The target was a DUF5615 domain-containing protein, with the sequence: MRFLIDAQLPPALARLLEAHGHIAEHVADIGLRHAEDSPIWAYAIAHQAIIVTKDEDFPQRLRQAKSGPIMIWLRIGNTSRRALLQWFEPLLPQIEILIDQGDRLIEIR

The starting nanobody, numbered sequentially and not by an antibody scheme, was: QLQLVESGGGLVQAGGSMRLSCAASRNTPGDIEGWHRQAPGKQRELVAKIVDIITSYADSVKGRFTISRDNTKNTVYLQMNSLKVEDTAVYYCAAEDLRTERTYWGQGTQVTVSS

Folding the sequences together gives this model.
Amino acid sequence: MRFLIDAQLPPALARLLEAHGHIAEHVADIGLRHAEDSPIWAYAIAHQAIIVTKDEDFPQRLRQAKSGPIMIWLRIGNTSRRALLQWFEPLLPQIEILIDQGDRLIEIR
Amino acid sequence: QLQLVESGGGLVQAGGSMRLSCAASRNTPGDIEGWHRQAPGKQRELVAKIVDIITSYADSVKGRFTISRDNTKNTVYLQMNSLKVEDTAVYYCAAEDLRTERTYWGQGTQVTVSS
């Protein structure tokens, strides 16, 4: 799978996904660290990338647009980089199964 | 053998709320659990899924329906708000055992939304 990690999440999350055999980029890797949502959305569509985000802006956009990239919405509060990675890593197999079943917005609380 | 029993259905006016329950006869650790619905003359469709803390929703119910789980009661819930006539259907709970790829179904509960 290919992932695009939004700016409010750490670049280390992209490295974690790569360690699990995926292609992953942080918006900083592709020069979009300070970009607004529309360029990030367009990049995800063009590259068939799954957006990983913490805020509701991308999920709200998806609901209004009827179509768009697959999204993983991390509804976790403020946490350290280490705690985020430890929390996320064991969920990855289940996330992959849901995406394979055709789910397009995956929420994790 | 896993058994699923739905409850909580009935008649409700449009704009109203209703909560469905699905009690499992044993623990379902790691199963993908969820709700499907079938309206008259239509194919059964997915409504919502839950596995651990991960949830997913059909586009038609996003923002109106919430799936949740009480692990101590082996029960999955579907909270349905802002109900529409189009939500009228028989609602089935399901549990997918990922080890065997077998899916278990409840018998269904009728939800009727009147205008």

All structures and binding outcomes here were predicted, with no experimental measurements behind them.

The first candidate changed binder Glu96 to Arg in CDR3, which hurt predicted binding severely. Glutamate had formed a hydrogen bond with Gln101 on a target helix, whereas with arginine no reliable complex emerged. The longer, oppositely charged side chain probably could not reproduce that interaction. The starting design remained the running best.

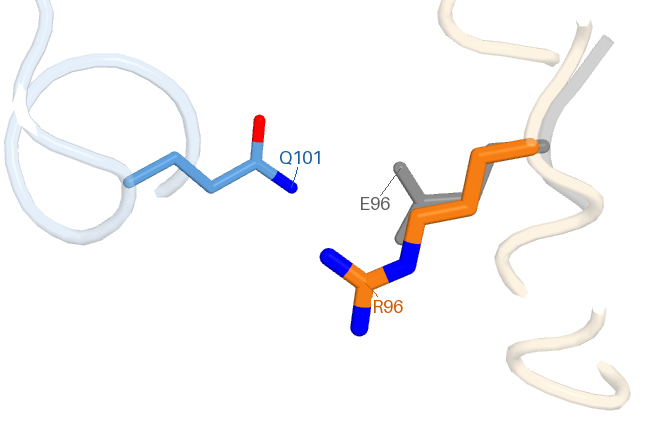
Binder Glu96 to Arg beside target Gln101, with the old side chain in gray, the new one in orange and the target in blue. In every panel, a dashed line is a polar contact in that particular model; the description keeps to bonds found in a majority of the models.

For binder Thr55 to Ile, in CDR2, predicted binding was about steady. Both residues made a backbone-to-backbone hydrogen bond with Glu107 on a target strand. Such a bond does not use the side chain, which may explain why the hydroxyl could be spared. Thr55 was retained.

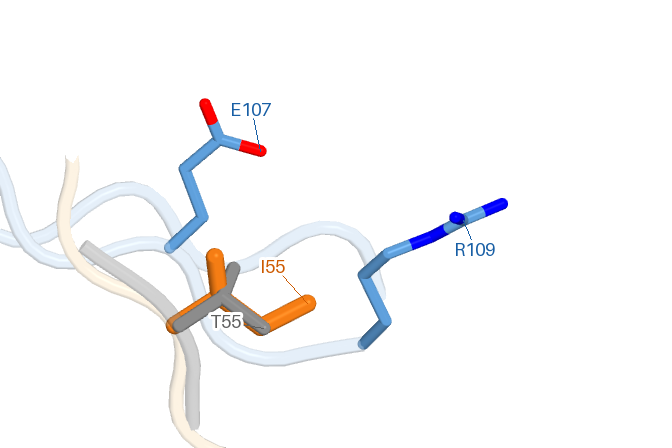
Binder Thr55 to Ile, with target Glu107 and Arg109.

With binder Lys49 to Arg and Ser56 to Lys together in CDR2, predicted binding went down sharply. Lys49 had formed a hydrogen bond with target Gln101 and a salt bridge with Asp103 in a target loop, while Ser56 had hydrogen-bonded to that same aspartate. The candidate could not be placed on the target with confidence and was dropped. Long, positive side chains may have crowded each other despite the nearby negative charge, but neither substitution could be blamed individually.

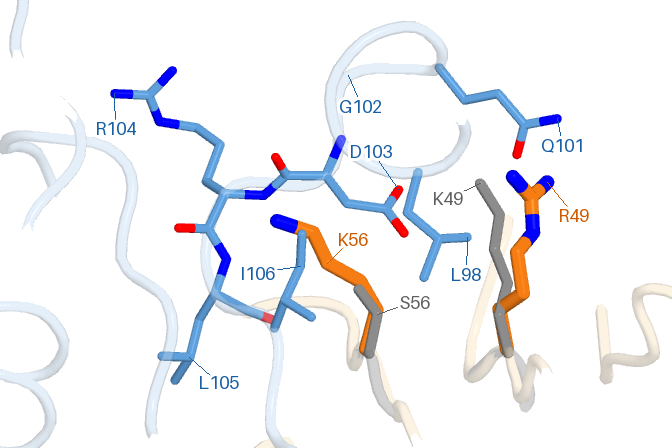
Binder Lys49 to Arg and Ser56 to Lys, laid onto the earlier pose near target Gln101, Asp103 and Leu105.

Binder Ile54 to Leu, in CDR2, was predicted to render the nanobody more potent at binding than the running best. Isoleucine had packed against target Leu91, Gln94, Leu98 and Ile108, a largely nonpolar patch where helix meets strand. Leucine gave up Leu91 but reached target Ile95 and Ile106, and binder Val51 replaced binder Ile32 as a contact for target Leu98. Leucine is the same size as isoleucine but branches farther from the backbone, so the gain probably came from shape. This candidate became the running best.

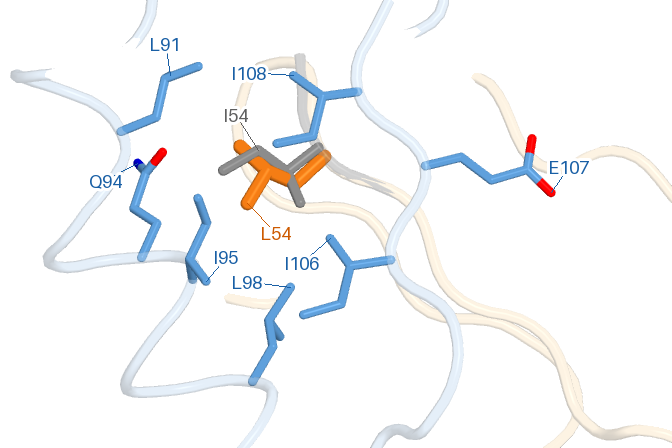
Binder Ile54 to Leu among target Leu91, Gln94, Ile95, Leu98, Ile106 and Ile108.

When binder Val51 to Leu went ahead, the running best was outperformed in predicted binding. At this CDR2 position, valine had rested only against target Leu98, while the longer leucine also covered Gln94 and Ile97 on the same helix. Burying more of that surface apparently outweighed the loss of binder Ile53's packing and backbone hydrogen bond with target Arg109. Leu51 was carried forward with Leu54.

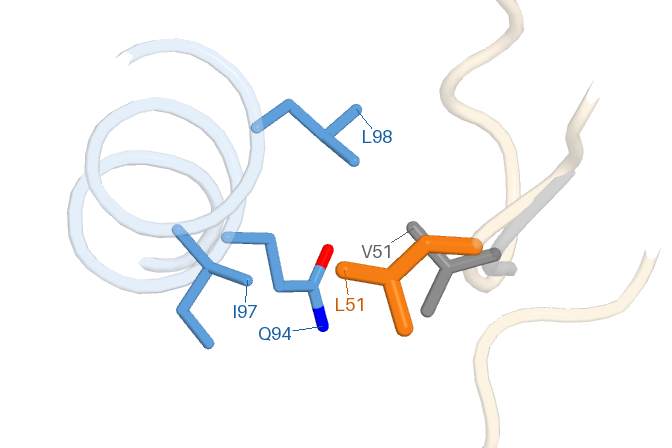
Binder Val51 to Leu, with target Gln94, Ile97 and Leu98.

The change of binder Leu51 to Ile was roughly neutral for predicted binding. Isoleucine still met target Gln94 and Leu98 but lost Ile97, while binder Ile53 recovered its backbone hydrogen bond with target Arg109. The loss and the gain may have offset each other. The running best kept leucine.

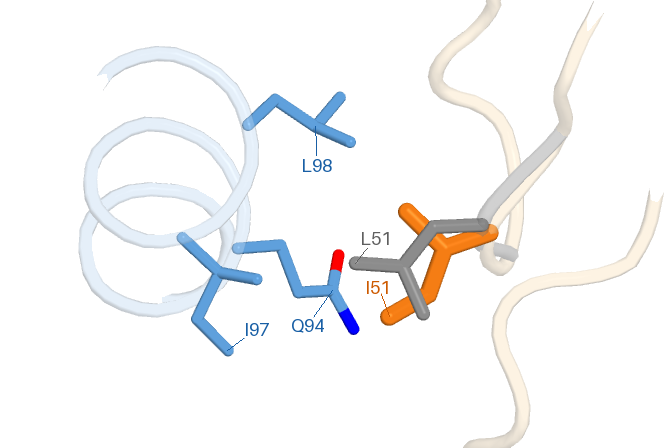
Binder Leu51 to Ile, with target Gln94, Ile97 and Leu98.

For binder Ser56 to Gly, computed binding was lower. In the running best, serine had packed against target Asp103 and hydrogen-bonded to both Asp103 and the backbone of Leu105; glycine only grazed this region. Binder Lys49 lost its salt bridge to Asp103, and binder Leu51 lost target Ile97. New contacts of binder Leu46 with target Gly102 and Asp103, and of Lys49 with target Leu98, did not compensate. Removing the side chain may have loosened CDR2, and the substitution was not kept.

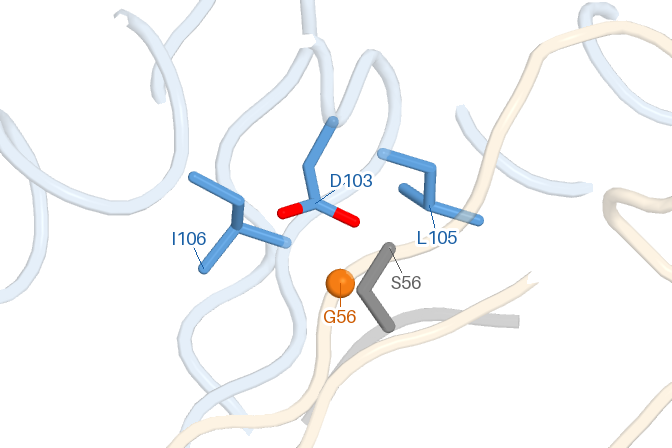
Binder Ser56 to Gly, with target Asp103, Leu105 and Ile106.

With binder Leu54 to Phe, expected binding fell a long way. Leucine had fitted between Gln94, Ile95 and Leu98 of the target helix and Ile106 and Ile108 of the strand, but phenylalanine gave no dependable bound structure. Its rigid ring was probably too large for the space, suggesting that hydrophobicity alone was not enough. Leu54 stayed.

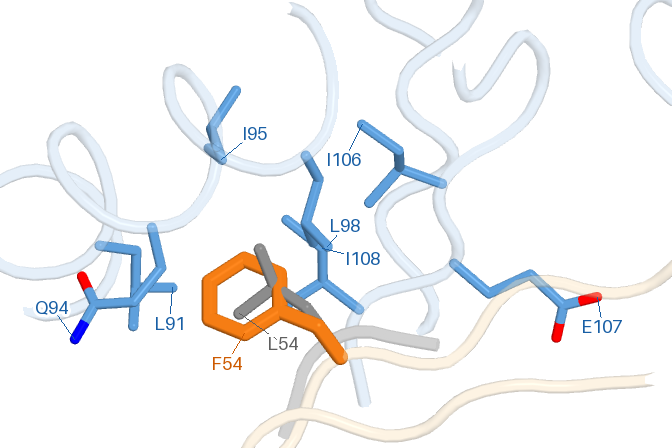
Binder Leu54 to Phe among target Gln94, Ile95, Leu98, Ile106 and Ile108.

Binder Leu54 to Ser and Thr55 to Arg together were predicted to render the nanobody far less potent at binding. Leu54 had filled the nonpolar patch and Thr55 had bonded to the backbone of target Glu107; the candidate had no convincing placement and was set aside. Small, polar serine was the likelier cause, since position 55 had tolerated isoleucine, although arginine was not tested alone there.

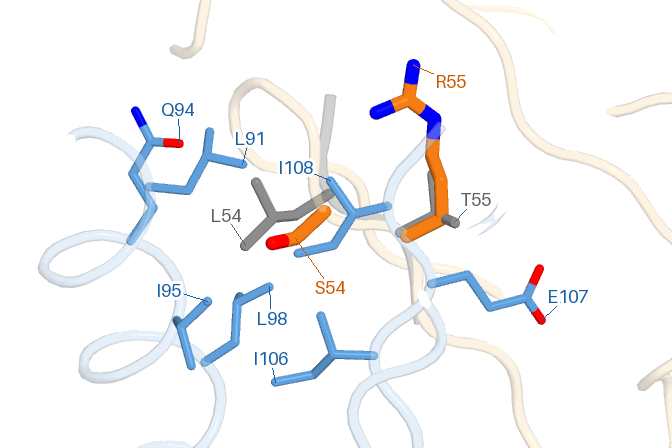
Binder Leu54 to Ser and Thr55 to Arg, laid onto the earlier pose near target Ile95, Leu98, Ile106, Glu107 and Ile108.

When binder Glu33 to Val in CDR1 and Ser56 to Val in CDR2 were made together, the running best was surpassed in modelled binding. Position 33 had no persistent target contact before or after. Val56 still packed against target Asp103 but lacked serine's hydrogen bonds, and binder Lys49 lost its packing against Asp103 while keeping the salt bridge. These contacts did not explain the improvement, and neither substitution could be credited alone. Both entered the running best.

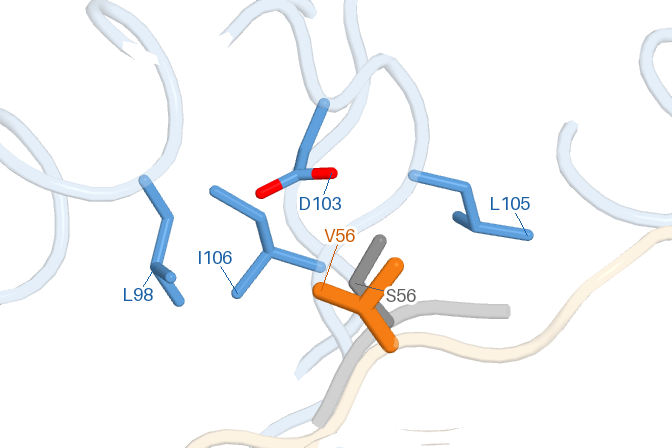
Binder Ser56 to Val, with target Leu98, Asp103, Leu105 and Ile106.

The change of binder Asp52 to Leu, in CDR2, was about neutral for computed binding. Aspartate had only brushed target Leu91 and Gln94, and leucine settled against Gln94. Exchanging a charged side chain for a nonpolar one with so little effect suggested a position at the rim of the interface. Asp52 was retained.

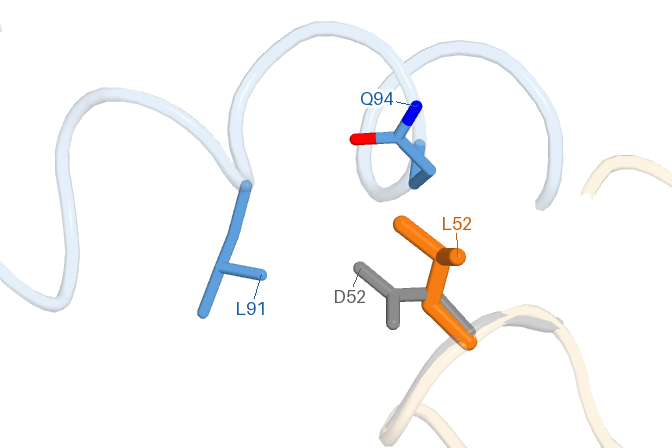
Binder Asp52 to Leu, with target Leu91 and Gln94.

For binder Lys49 to Ser, predicted binding was much lower. Lysine had linked target Gln101 and Asp103 through its hydrogen bond and salt bridge, and without it no trustworthy complex was obtained. Serine is uncharged and was probably too short to reach either partner. The running best kept Lys49.

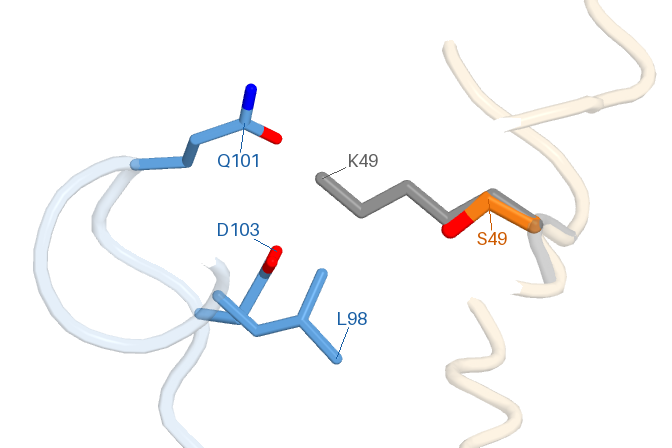
Binder Lys49 to Ser, laid onto the earlier pose near target Leu98, Gln101 and Asp103.

With binder Val56 to Thr and Glu96 to Leu, modelled binding went down steeply. Threonine kept valine's packing against target Asp103, added a hydrogen bond to it and touched target Ile106. Leucine, however, could not replace glutamate's hydrogen bond to target Gln101 and hardly reached that residue. The contacts pointed toward position 96 as the cause, though the pair did not prove it. Neither substitution was kept.

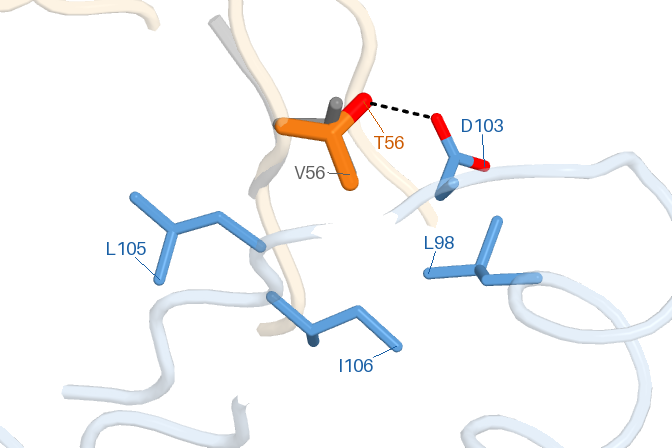
Binder Val56 to Thr, with target Leu98, Asp103, Leu105 and Ile106.

Binder Leu54 to His was expected to leave the nanobody far less potent at binding than the running best. Leucine's packing across the target helix and strand gave way to an uncertain placement. A polar ring would be costly to bury among target Ile95, Leu98, Ile106 and Ile108, and its flat shape may have fitted poorly, as with phenylalanine. Leucine was again retained.

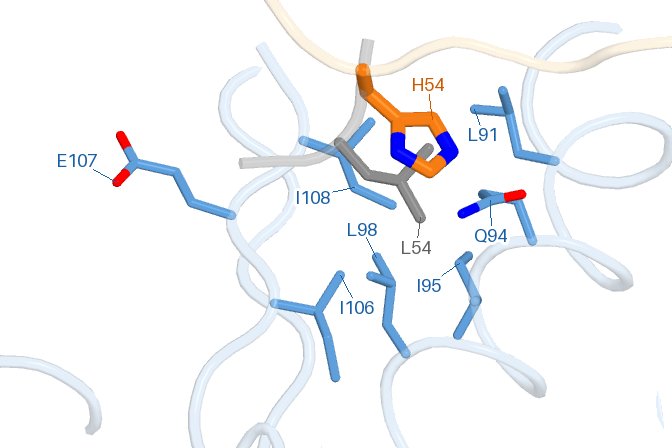
Binder Leu54 to His among target Gln94, Ile95, Leu98, Ile106 and Ile108.

When binder Val56 to Ala and Tyr57 to Thr went ahead in CDR2, the running best was roughly matched in predicted binding. Alanine still packed against target Asp103, while threonine lost tyrosine's contact with target Glu107. Binder Asp52 gained packing and a hydrogen bond with target Gln94. Either the tyrosine contact mattered little or other changes made up for it. The running best stayed as it was.

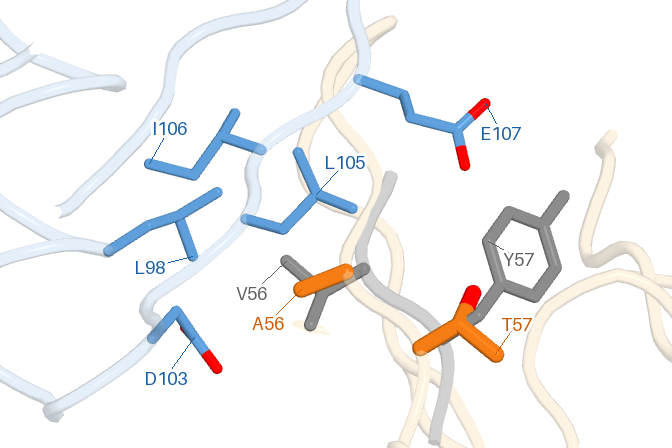
Binder Val56 to Ala and Tyr57 to Thr, with target Asp103, Leu105, Ile106 and Glu107.

The change of binder Glu96 to Tyr hurt predicted binding. Glutamate's hydrogen bond to target Gln101 was replaced by only a glancing contact. Tyrosine can form hydrogen bonds, but its bulky ring presumably held the hydroxyl in an unsuitable place. Glu96 stayed.

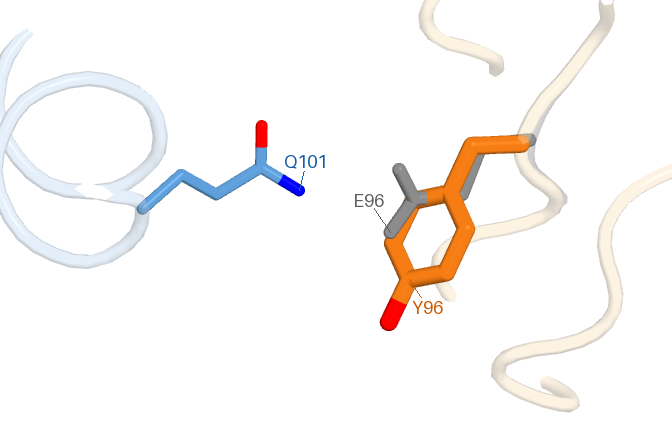
Binder Glu96 to Tyr, with target Gln101.

For binder Leu51 to Gln, expected binding was lower. Glutamine kept the contact with target Gln94 but lost target Ile97 and Leu98, and Lys62 in the binder framework no longer packed against target Arg63. A polar amide probably suited this nonpolar helix face less well than leucine or isoleucine, and the substitution was not adopted.

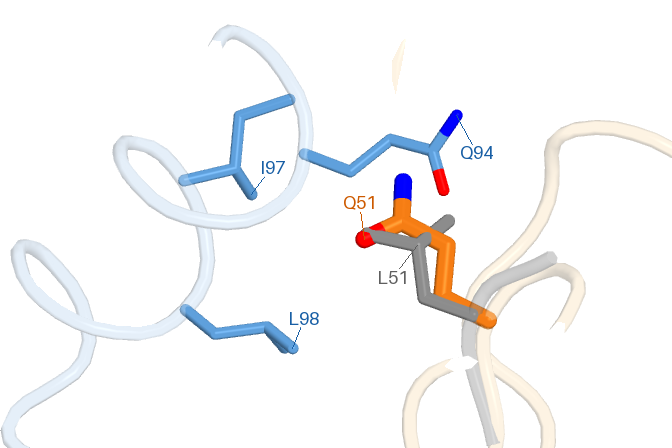
Binder Leu51 to Gln, with target Gln94, Ile97 and Leu98.

The best design overall carried binder Glu33 to Val, Val51 to Leu, Ile54 to Leu and Ser56 to Val. It ranked far above the start in predicted binding, and its interface was modelled with confidence.

Its sequence was: QLQLVESGGGLVQAGGSMRLSCAASRNTPGDIVGWHRQAPGKQRELVAKILDILTVYADSVKGRFTISRDNTKNTVYLQMNSLKVEDTAVYYCAAEDLRTERTYWGQGTQVTVSS

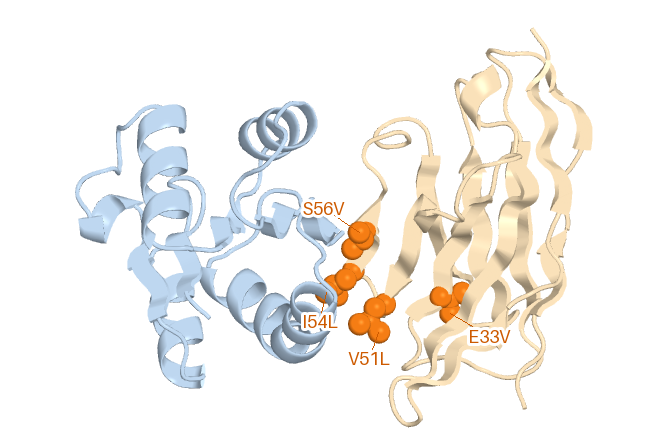
The whole final complex, with the target in pale blue, the binder in pale orange and the side chains that differ from the start as orange spheres.

Taken together, the predictions favored a binder whose CDR2 laid aliphatic side chains across the target's helix and neighboring strand. Binder position 54 was especially selective, preferring leucine to isoleucine against target Ile95, Leu98, Ile106 and Ile108. Position 51 did best with leucine or isoleucine along the helix. Binder Ile53 extended this surface over target Trp87, Leu91 and Ile108, binder Leu98 met target Ile97, and binder Lys62 formed a salt bridge with target Glu107, although these positions were never varied.

Beside that nonpolar core, the predictions favored binder Lys49, reaching target Gln101 and Asp103, and binder Glu96, hydrogen-bonded to Gln101. Position 55 bonded through its backbone and accepted threonine or isoleucine. Position 56 suited a compact side chain against Asp103, with no apparent need for a hydrogen bond, while positions 52 and 57 tolerated the substitutions tried. The choices to avoid, by these predictions, were rings or polar side chains at 54, glutamine at 51, glycine at 56, serine at 49, arginine at 49 combined with lysine at 56, and replacements at 96 that gave up the hydrogen bond to target Gln101.